# Mutating a minibinder against molybdenum cofactor biosynthesis protein B

An aspartate on a β-strand stood out in this binding site, an acidic side chain beside a surface built mostly from helices. It belonged to the target, molybdenum cofactor biosynthesis protein B from Bacillales, and the binder was a helical minibinder of 70 residues. All structures and binding effects were predicted by computer, and none was measured.

Target sequence: MHHSNDVVHATIAIVTLSDTRTVAEDKSGQLIRQLIDDRHKVGSYTLIPDDPQLLTSNLLELVADPEIDVILCNGGTGMSKRDYTYATIKPLLDKELVGFGEQFRQQSYKEIGVKGLFSNAIAGTINETALFALPGSSNAVKLGMETFILPMLPHLLGELRK

Starting binder sequence: NEMDRLLISVAVDYIRRIVAGGDREIGAKVVKALVPRMDDRTIEEVKEQLSGEELELFEELVEEVREEQR

Predicted structure:
């Protein structure tokens, strides 16, 4: 039974981290927008380089914005020297949804084998704002959004607003 | 540690933006969101990088966070 404060629509900020993509080349960011277009509102879109300080600054500005319910990050989650997203986000979280990363990697393993072990997806909250970070590929975005994020949002946001 | 250095950098940056004429409402909210994530040593490190009007503003925001937590 749904609670009376369950969220039907969320306002979502999209953050793409890439040293190389332009807005026109950001297929994963475009896919995120496409997947949420008829369910939720895109409240902002930002493309930044793989930079911990820029990510921290952008995340905290979005957390401070009462109109933003959810932040969806993509990119910068790999194992290279320039992959800062996971290491930057994890210590900022008030509460981590540990099961998200676990199930994302499990499903990735089923789909792409051992390469799925490199999928450093993470989810949690900062204050009253939900935060998800996905790898930057279109396949990872599709998996994260369709299988996990979109289905859980009504319950998650309902819990955050109590 | 590296997270503490990031928090210090972001706090200093927003304080300086406010004093230079930037959006005080957004900047103050960002700084106030950072303060609970800082221990006393980290707060002092922010203060050491600020002076004058910048330092006064940061100290004011720290006090506001502490008052809100009472």
């Amino acid at each position: 039974m749904h609670h009376s404060n369950d969220v039907v629509h969320a306002t979502i900020a999209i953050v793409t981290l890439s040293d190389t993509r332009t807005v026109a080349e950001d297929k994963s960011g475009q896919l995120i927008r496409q997947l949420i277009d008829d369910r939720h509102k895109v409240g902002s879109y930002t493309l930044i380089p793989d930079d911990p300080q820029l990510l921290t600054s952008n995340l905290l500005e979005l957390v401070a914005d009462p109109e933003i319910d959810v932040i969806l990050c993509n990119g910068g989650t790999g194992m290279s020297k320039r992959d800062y997203t996971y290491a930057t986000i994890k210590p900022l979280l008030d509460k981590e949804l540990v099961g998200f990363g676990e199930q994302f990697r499990q499903q990735s393993y089923k789909e792409i084998g051992v390469k799925g072990l490199f999928s450093n997806a993470i989810a949690g909250t900062i204050n009253e704002t939900a935060l998800f970070a996905l790898p930057g590929s279109s396949n990872a975005v599709k998996l994260g959004m369709e299988t996990f994020i979109l289905p859980m949002l009504p319950h998650l946001l309902g819990e955050l607003r109590k | 540690n590296e997270m503490d250095r990031l928090l210090i950098s972001v706090a200093v940056d927003y304080i300086r933006r406010i004093v230079a004429g930037g959006d005080r409402e957004i900047g103050a909210k960002v700084v106030k969101a950072l303060v609970p994530r800082m221990d006393d040593r980290t707060i002092e490190e922010v203060k050491e990088q600020l002076s004058g009007e910048e330092l006064e503003l940061f100290e004011e925001l720290v006090e506001e966070v502490r008052e809100e937590q009472r």

The aspartate was target Asp94, and it formed a salt bridge with Arg37 on the binder's helix 2. On the same helix, Ile26 touched target Glu61, Lys29 touched Ala64, Val30 lay against Leu60 and Glu61, and Leu34 met Leu60. On the binder's helix 1, Met3 rested on target Thr88 and Pro91, Leu6 on Pro52 and Gln53, and Val10 on Thr56. Binder Tyr14 lay against Ser57 and Glu61 and hydrogen-bonded to the latter.

Each mutant was built from, and compared with, the best design so far, called the baseline. All mutations were in the binder.

## L7I, Y14S and R37E

According to the structural model, L7I, Y14S and R37E together greatly decreased binding. In the baseline, Leu7 grazed target Leu92, Tyr14 engaged Ser57 and Glu61, and Arg37 paired with Asp94. The mutant could not be placed reliably, so its contacts were unknown. Serine lacks tyrosine's reach, and glutamate would put a negative charge beside Asp94, but the three effects could not be separated. The mutant was dropped.

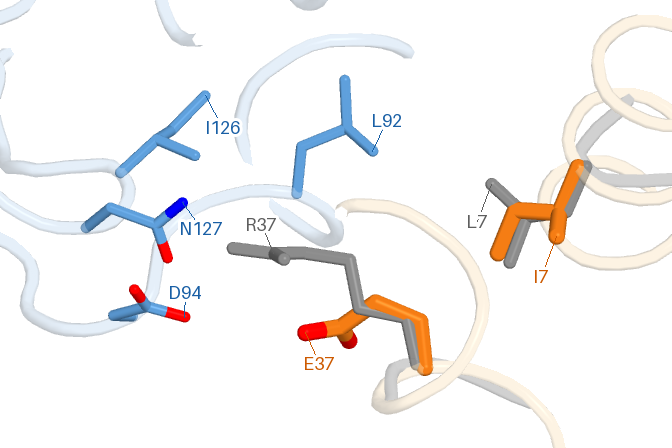
R37E and L7I, overlaid on the baseline pose near target Leu92, Asp94, Ile126 and Asn127, with old side chains in gray, new ones in orange and target residues in blue. Throughout, dashed lines are the polar contacts of just the one model drawn; the description keeps to bonds found in a majority of the models.

## M3I

Following M3I, the predicted complex was about equally stable. Met3, at the start of helix 1, had reached both target Thr88 and Pro91, whereas the shorter, branched isoleucine met only Pro91. The Thr88 contact therefore appeared to contribute little. Methionine was retained.

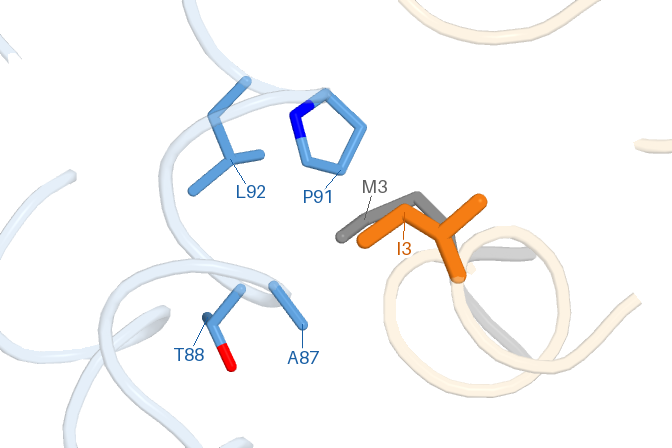
M3I beside target Ala87, Thr88, Pro91 and Leu92.

## L7D

With L7D, the design was predicted to be a far looser binder than the baseline. Leu7 on helix 1 had only brushed target Leu92, yet with aspartate there the model found no dependable arrangement of the complex. A carboxylate is costly to remove from water, and a leucine neighbor offers it no polar partner. This suggested that even a lightly engaged position could be sensitive to charge. Leucine stayed.

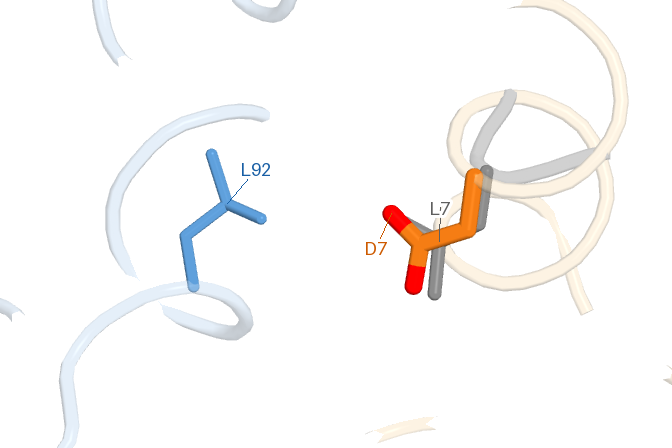
L7D, overlaid on the baseline pose next to target Leu92.

## M3V, V30Q and R37A

The bottom line on M3V, V30Q and R37A was much poorer predicted binding. The original residues had contacted target Thr88 and Pro91 (Met3), Leu60 and Glu61 (Val30), and Asp94 (Arg37). No trustworthy pose emerged for the mutant. Alanine cannot form a salt bridge, and glutamine would bring a polar amide against Leu60, so either could have contributed. None of the three mutations was kept.

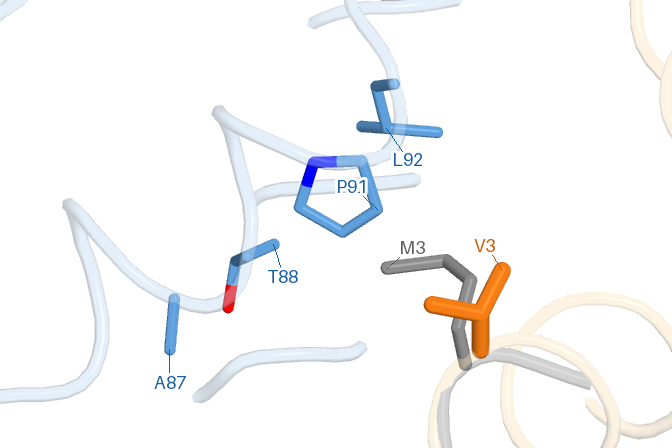
M3V, overlaid on the baseline pose near target Ala87, Thr88, Pro91 and Leu92.

## R37L

In the structural model, R37L sharply decreased binding. Arg37 had reached from helix 2 to target Asp94, and with leucine in its place the binder's position became uncertain. Leucine suits a helix but has neither a charge nor a side-chain hydrogen-bond donor to offer a carboxylate. As a single mutation, this gave direct evidence that the arginine mattered, probably through its salt bridge. The baseline stood.

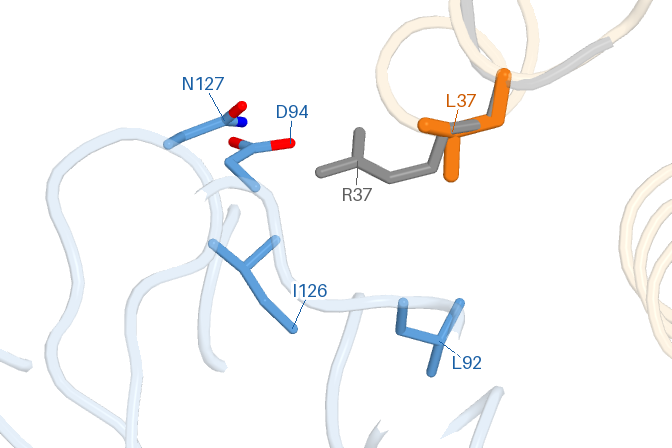
R37L, overlaid on the baseline pose near target Leu92, Asp94, Ile126 and Asn127.

## L6F

After L6F, the modelled complex was far less stable. Leu6 on helix 1 had fitted against target Pro52 and Gln53, while the phenylalanine mutant had no well-defined binding mode. Both side chains are hydrophobic, so shape was the likelier problem: a broad, rigid ring may not have fitted the space that leucine occupied. The mutation was discarded.

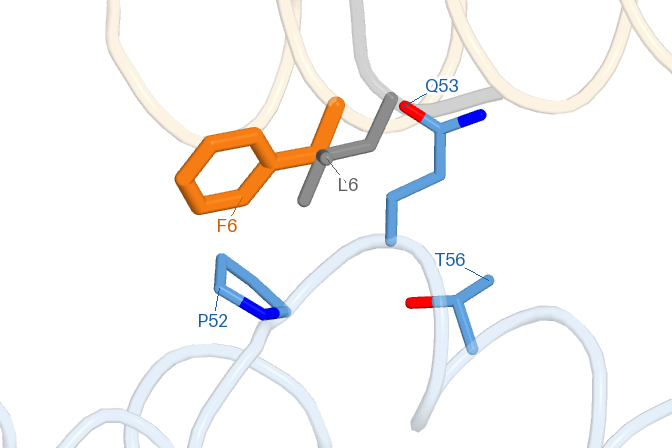
L6F beside target Pro52, Gln53 and Thr56.

## A33I

The A33I mutant was predicted to bind far more tightly than the baseline. Ala33 on helix 2 had made no consistent contact with the target, whereas isoleucine reached target Val63 and Ala64. The larger side chain apparently filled unused space and buried nonpolar surface between the two helices.

A33I was carried forward as the new baseline. In its model, binder Ser9 also hydrogen-bonded to target Gln53, and Arg37 added a hydrogen bond to the backbone of target Leu92.

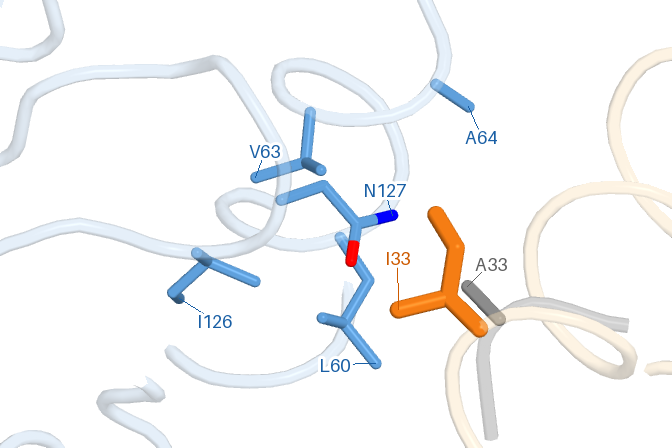
A33I among target Leu60, Val63, Ala64, Ile126 and Asn127.

## I26T

For I26T, the bottom line was essentially unaffected predicted binding. Ile26 on helix 2 had leaned on target Glu61, and threonine did the same. Both residues branch at the β-carbon, and a partly polar side chain is a reasonable neighbor for glutamate, which may explain the tolerance. With nothing gained, isoleucine remained.

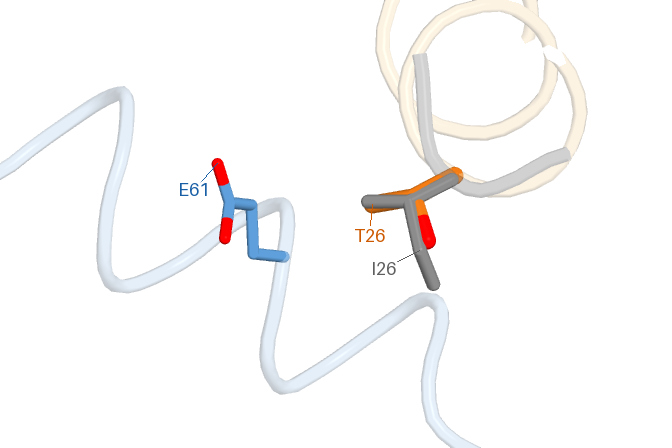
I26T next to target Glu61.

## S9Q, K29P and R37Y

According to the model, combining S9Q, K29P and R37Y greatly decreased binding. Ser9 had hydrogen-bonded to target Gln53, Lys29 had rested on Ala64, and Arg37 had engaged both Asp94 and the Leu92 backbone. The mutant's placement was too uncertain to show new contacts. Proline lacks a backbone amide hydrogen and could have distorted helix 2, while tyrosine removed the charge facing Asp94. The loss could not be assigned to one mutation, and all were dropped.

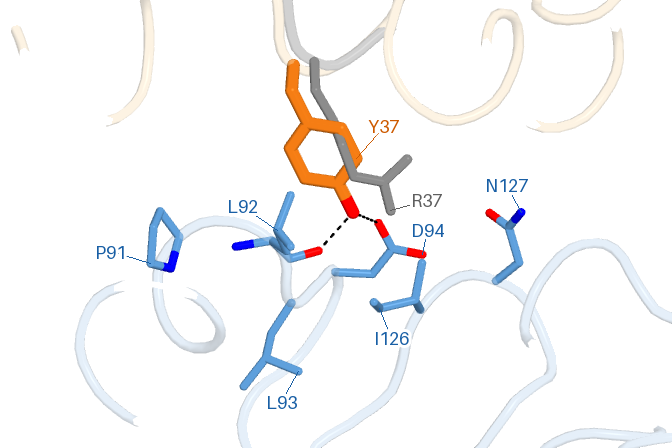
R37Y near target Pro91, Leu92, Leu93, Asp94, Ile126 and Asn127.

## R37W

Following R37W, the predicted complex was much less stable. Tryptophan settled against target Leu92 and Leu93, but the salt bridge to Asp94 and the hydrogen bond to the Leu92 backbone were gone. Binder Met3 also lost touch with target Thr88, a contact that M3I had shed at no evident cost. Nonpolar contact thus seemed a poor substitute for arginine's polar interactions. Arginine was kept.

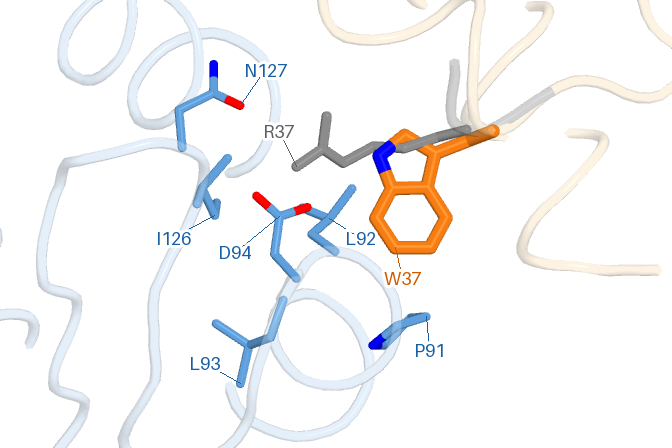
R37W beside target Pro91, Leu92, Leu93, Asp94, Ile126 and Asn127.

## Y14H, K29W and V30M

The mutant carrying Y14H, K29W and V30M was predicted to be a much looser binder than the baseline. The residues replaced had all faced one target helix: Tyr14 at Ser57 and Glu61, Lys29 at Ala64, and Val30 at Leu60 and Glu61. No convincing pose was found afterward. Histidine may have been too short to reproduce tyrosine's hydrogen bond, and the two larger residues may have crowded the interface, but none was tested alone. The baseline was unchanged.

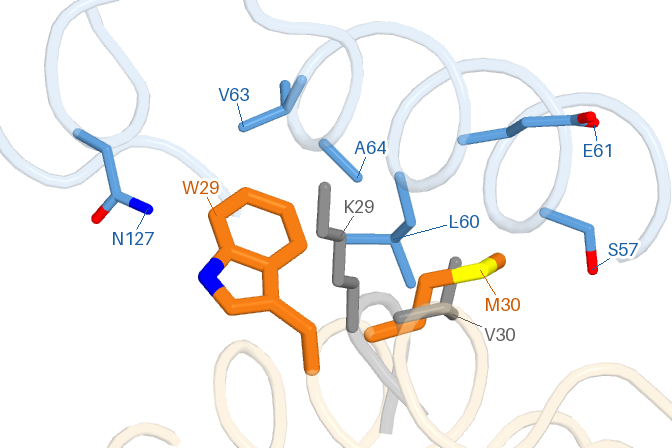
V30M and K29W near target Ser57, Leu60, Glu61, Val63, Ala64 and Asn127.

## R5E

The bottom line on R5E was no appreciable change in predicted binding. Neither arginine nor glutamate at this helix 1 position made lasting contact with the target. The charge reversal was presumably tolerated because it lay outside the interface. It was not adopted.

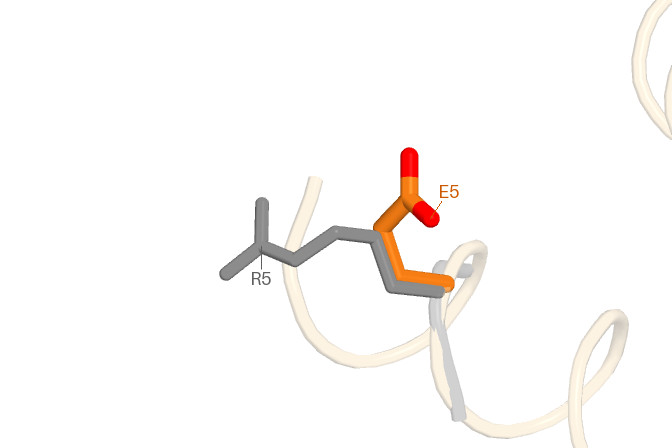
R5E, with no target residue close enough to be drawn.

## R37Y

According to the structural model, R37Y alone greatly decreased binding. Like arginine, tyrosine hydrogen-bonded to the backbone of target Leu92. It also lay against Leu92 and formed a hydrogen bond to Asp94, while binder Met3 again lost Thr88.

The main partners were thus preserved, but a neutral hydrogen bond had replaced the salt bridge. This pointed to the positive charge as the important feature, in agreement with R37L and R37W. The mutant was set aside.

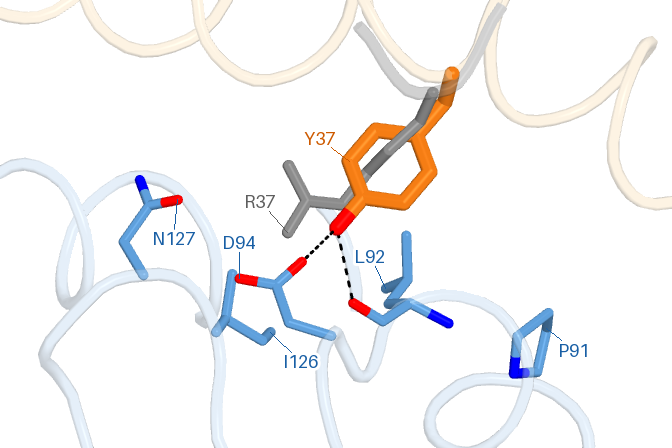
R37Y beside target Pro91, Leu92, Asp94, Ile126 and Asn127.

## M3V

With M3V alone, the computed complex was about as stable as before. Valine kept the contact with target Pro91 and gave up Thr88, just as isoleucine had. A small hydrophobic residue appeared sufficient here. This also suggested that V30Q or R37A had driven the earlier triple mutant's loss, although the baseline had since changed. Met3 stayed.

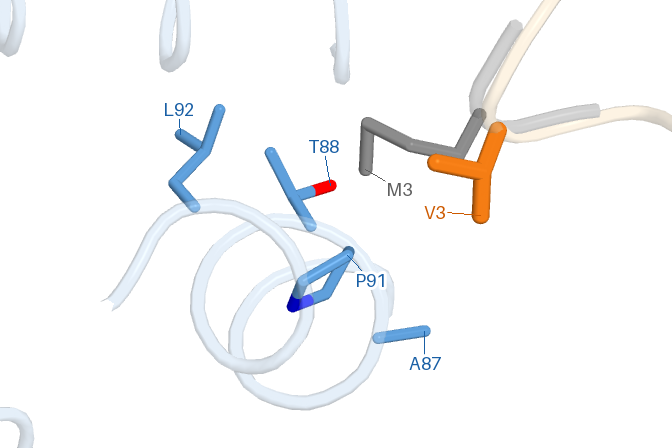
M3V beside target Ala87, Thr88, Pro91 and Leu92.

## N1S, L7W and S9A

Together, N1S, L7W and S9A gave a binder predicted to be tighter than the baseline. Where Leu7 had only skimmed target Leu92, tryptophan lay against both Pro91 and Leu92. Ala9 gave up serine's hydrogen bond to target Gln53 and kept only a faint contact. Position 1, in the terminal loop, did not engage the target before or after, and binder Met3 lost Thr88.

An indole ring covering proline and leucine was a plausible source of the gain, and it fitted the nonpolar preference suggested by L7D. However, alanine also favors helices more than serine does, and no mutation was isolated. All three were carried into the new baseline.

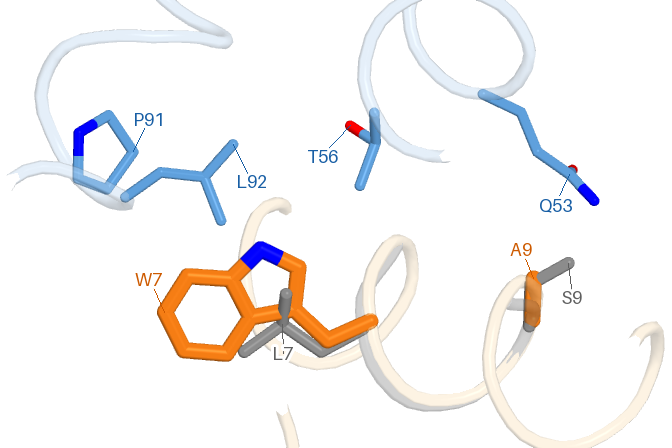
L7W and S9A near target Gln53, Thr56, Pro91 and Leu92.

## E56A

The bottom line on E56A was roughly unchanged predicted binding. Binder Glu56 sat on helix 4 without any persistent target contact, and alanine made none either. As with R5E, altering a charge away from the interface seemed to matter little. Glutamate was retained.

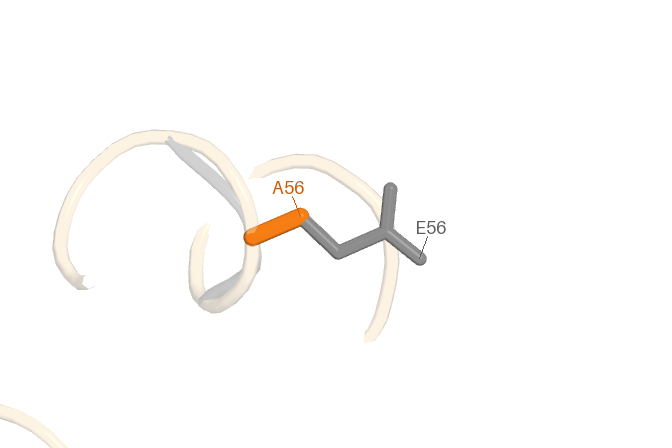
E56A, with no target residue near enough to be shown.

## Y14N, I33Y and R37N

In the structural model, Y14N, I33Y and R37N together strongly decreased binding. Asn14 only grazed target Ser57 and Glu61, without tyrosine's hydrogen bond, and Asn37 no longer engaged the target. Tyr33 left Val63 and Ala64 to lie against Leu60 and Ile126, hydrogen-bonding to Asp94 and the Leu92 backbone. Binder Ile26 gained a contact with target Ala64.

Asp94 again had a neutral partner in place of a charged one, and the new contacts apparently did not make up for the losses. Each mutation's share remained unknown, and the mutant was dropped.

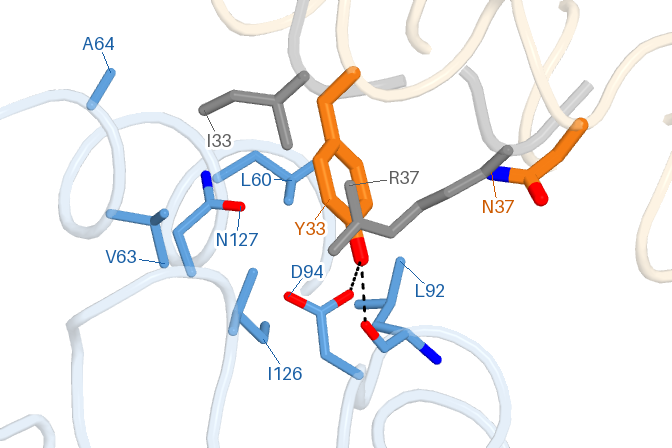
I33Y and R37N among target Leu60, Val63, Ala64, Leu92, Asp94, Ile126 and Asn127.

## The resulting design

The best design overall combined N1S, L7W, S9A and A33I. It was predicted to bind far better than the starting binder, and its interface was modelled with confidence.

Final binder sequence: SEMDRLWIAVAVDYIRRIVAGGDREIGAKVVKILVPRMDDRTIEEVKEQLSGEELELFEELVEEVREEQR

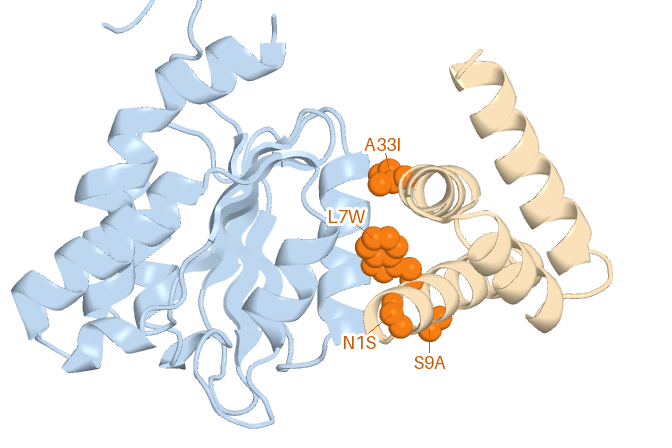
The whole final complex, with the target in pale blue, the binder in pale orange and the side chains that differ from the start as orange spheres.

## What the target wanted from a binder

The predictions favored arginine at binder position 37, paired with target Asp94. Leucine, tryptophan and tyrosine were each much worse, even when hydrogen bonds survived. They also favored nonpolar contact nearby: isoleucine at 33 against target Val63 and Ala64 and, less certainly, tryptophan at 7 over Pro91 and Leu92. At position 6, facing target Pro52 and Gln53, leucine was preferred to phenylalanine.

Binder Val10, Tyr14, Lys29, Val30 and Leu34 completed the interface along the target helix bearing Thr56 to Ala64. Val10 and Leu34 were never mutated, and the others changed only in combinations that fared poorly, so their individual needs were unresolved. Position 3 accepted smaller hydrophobic residues, position 26 accepted threonine, and positions 5 and 56 tolerated changes in charge.

The predictions argued most clearly against removing the positive charge opposite target Asp94, placing an acidic residue against target Leu92, and putting a bulky ring at binder position 6.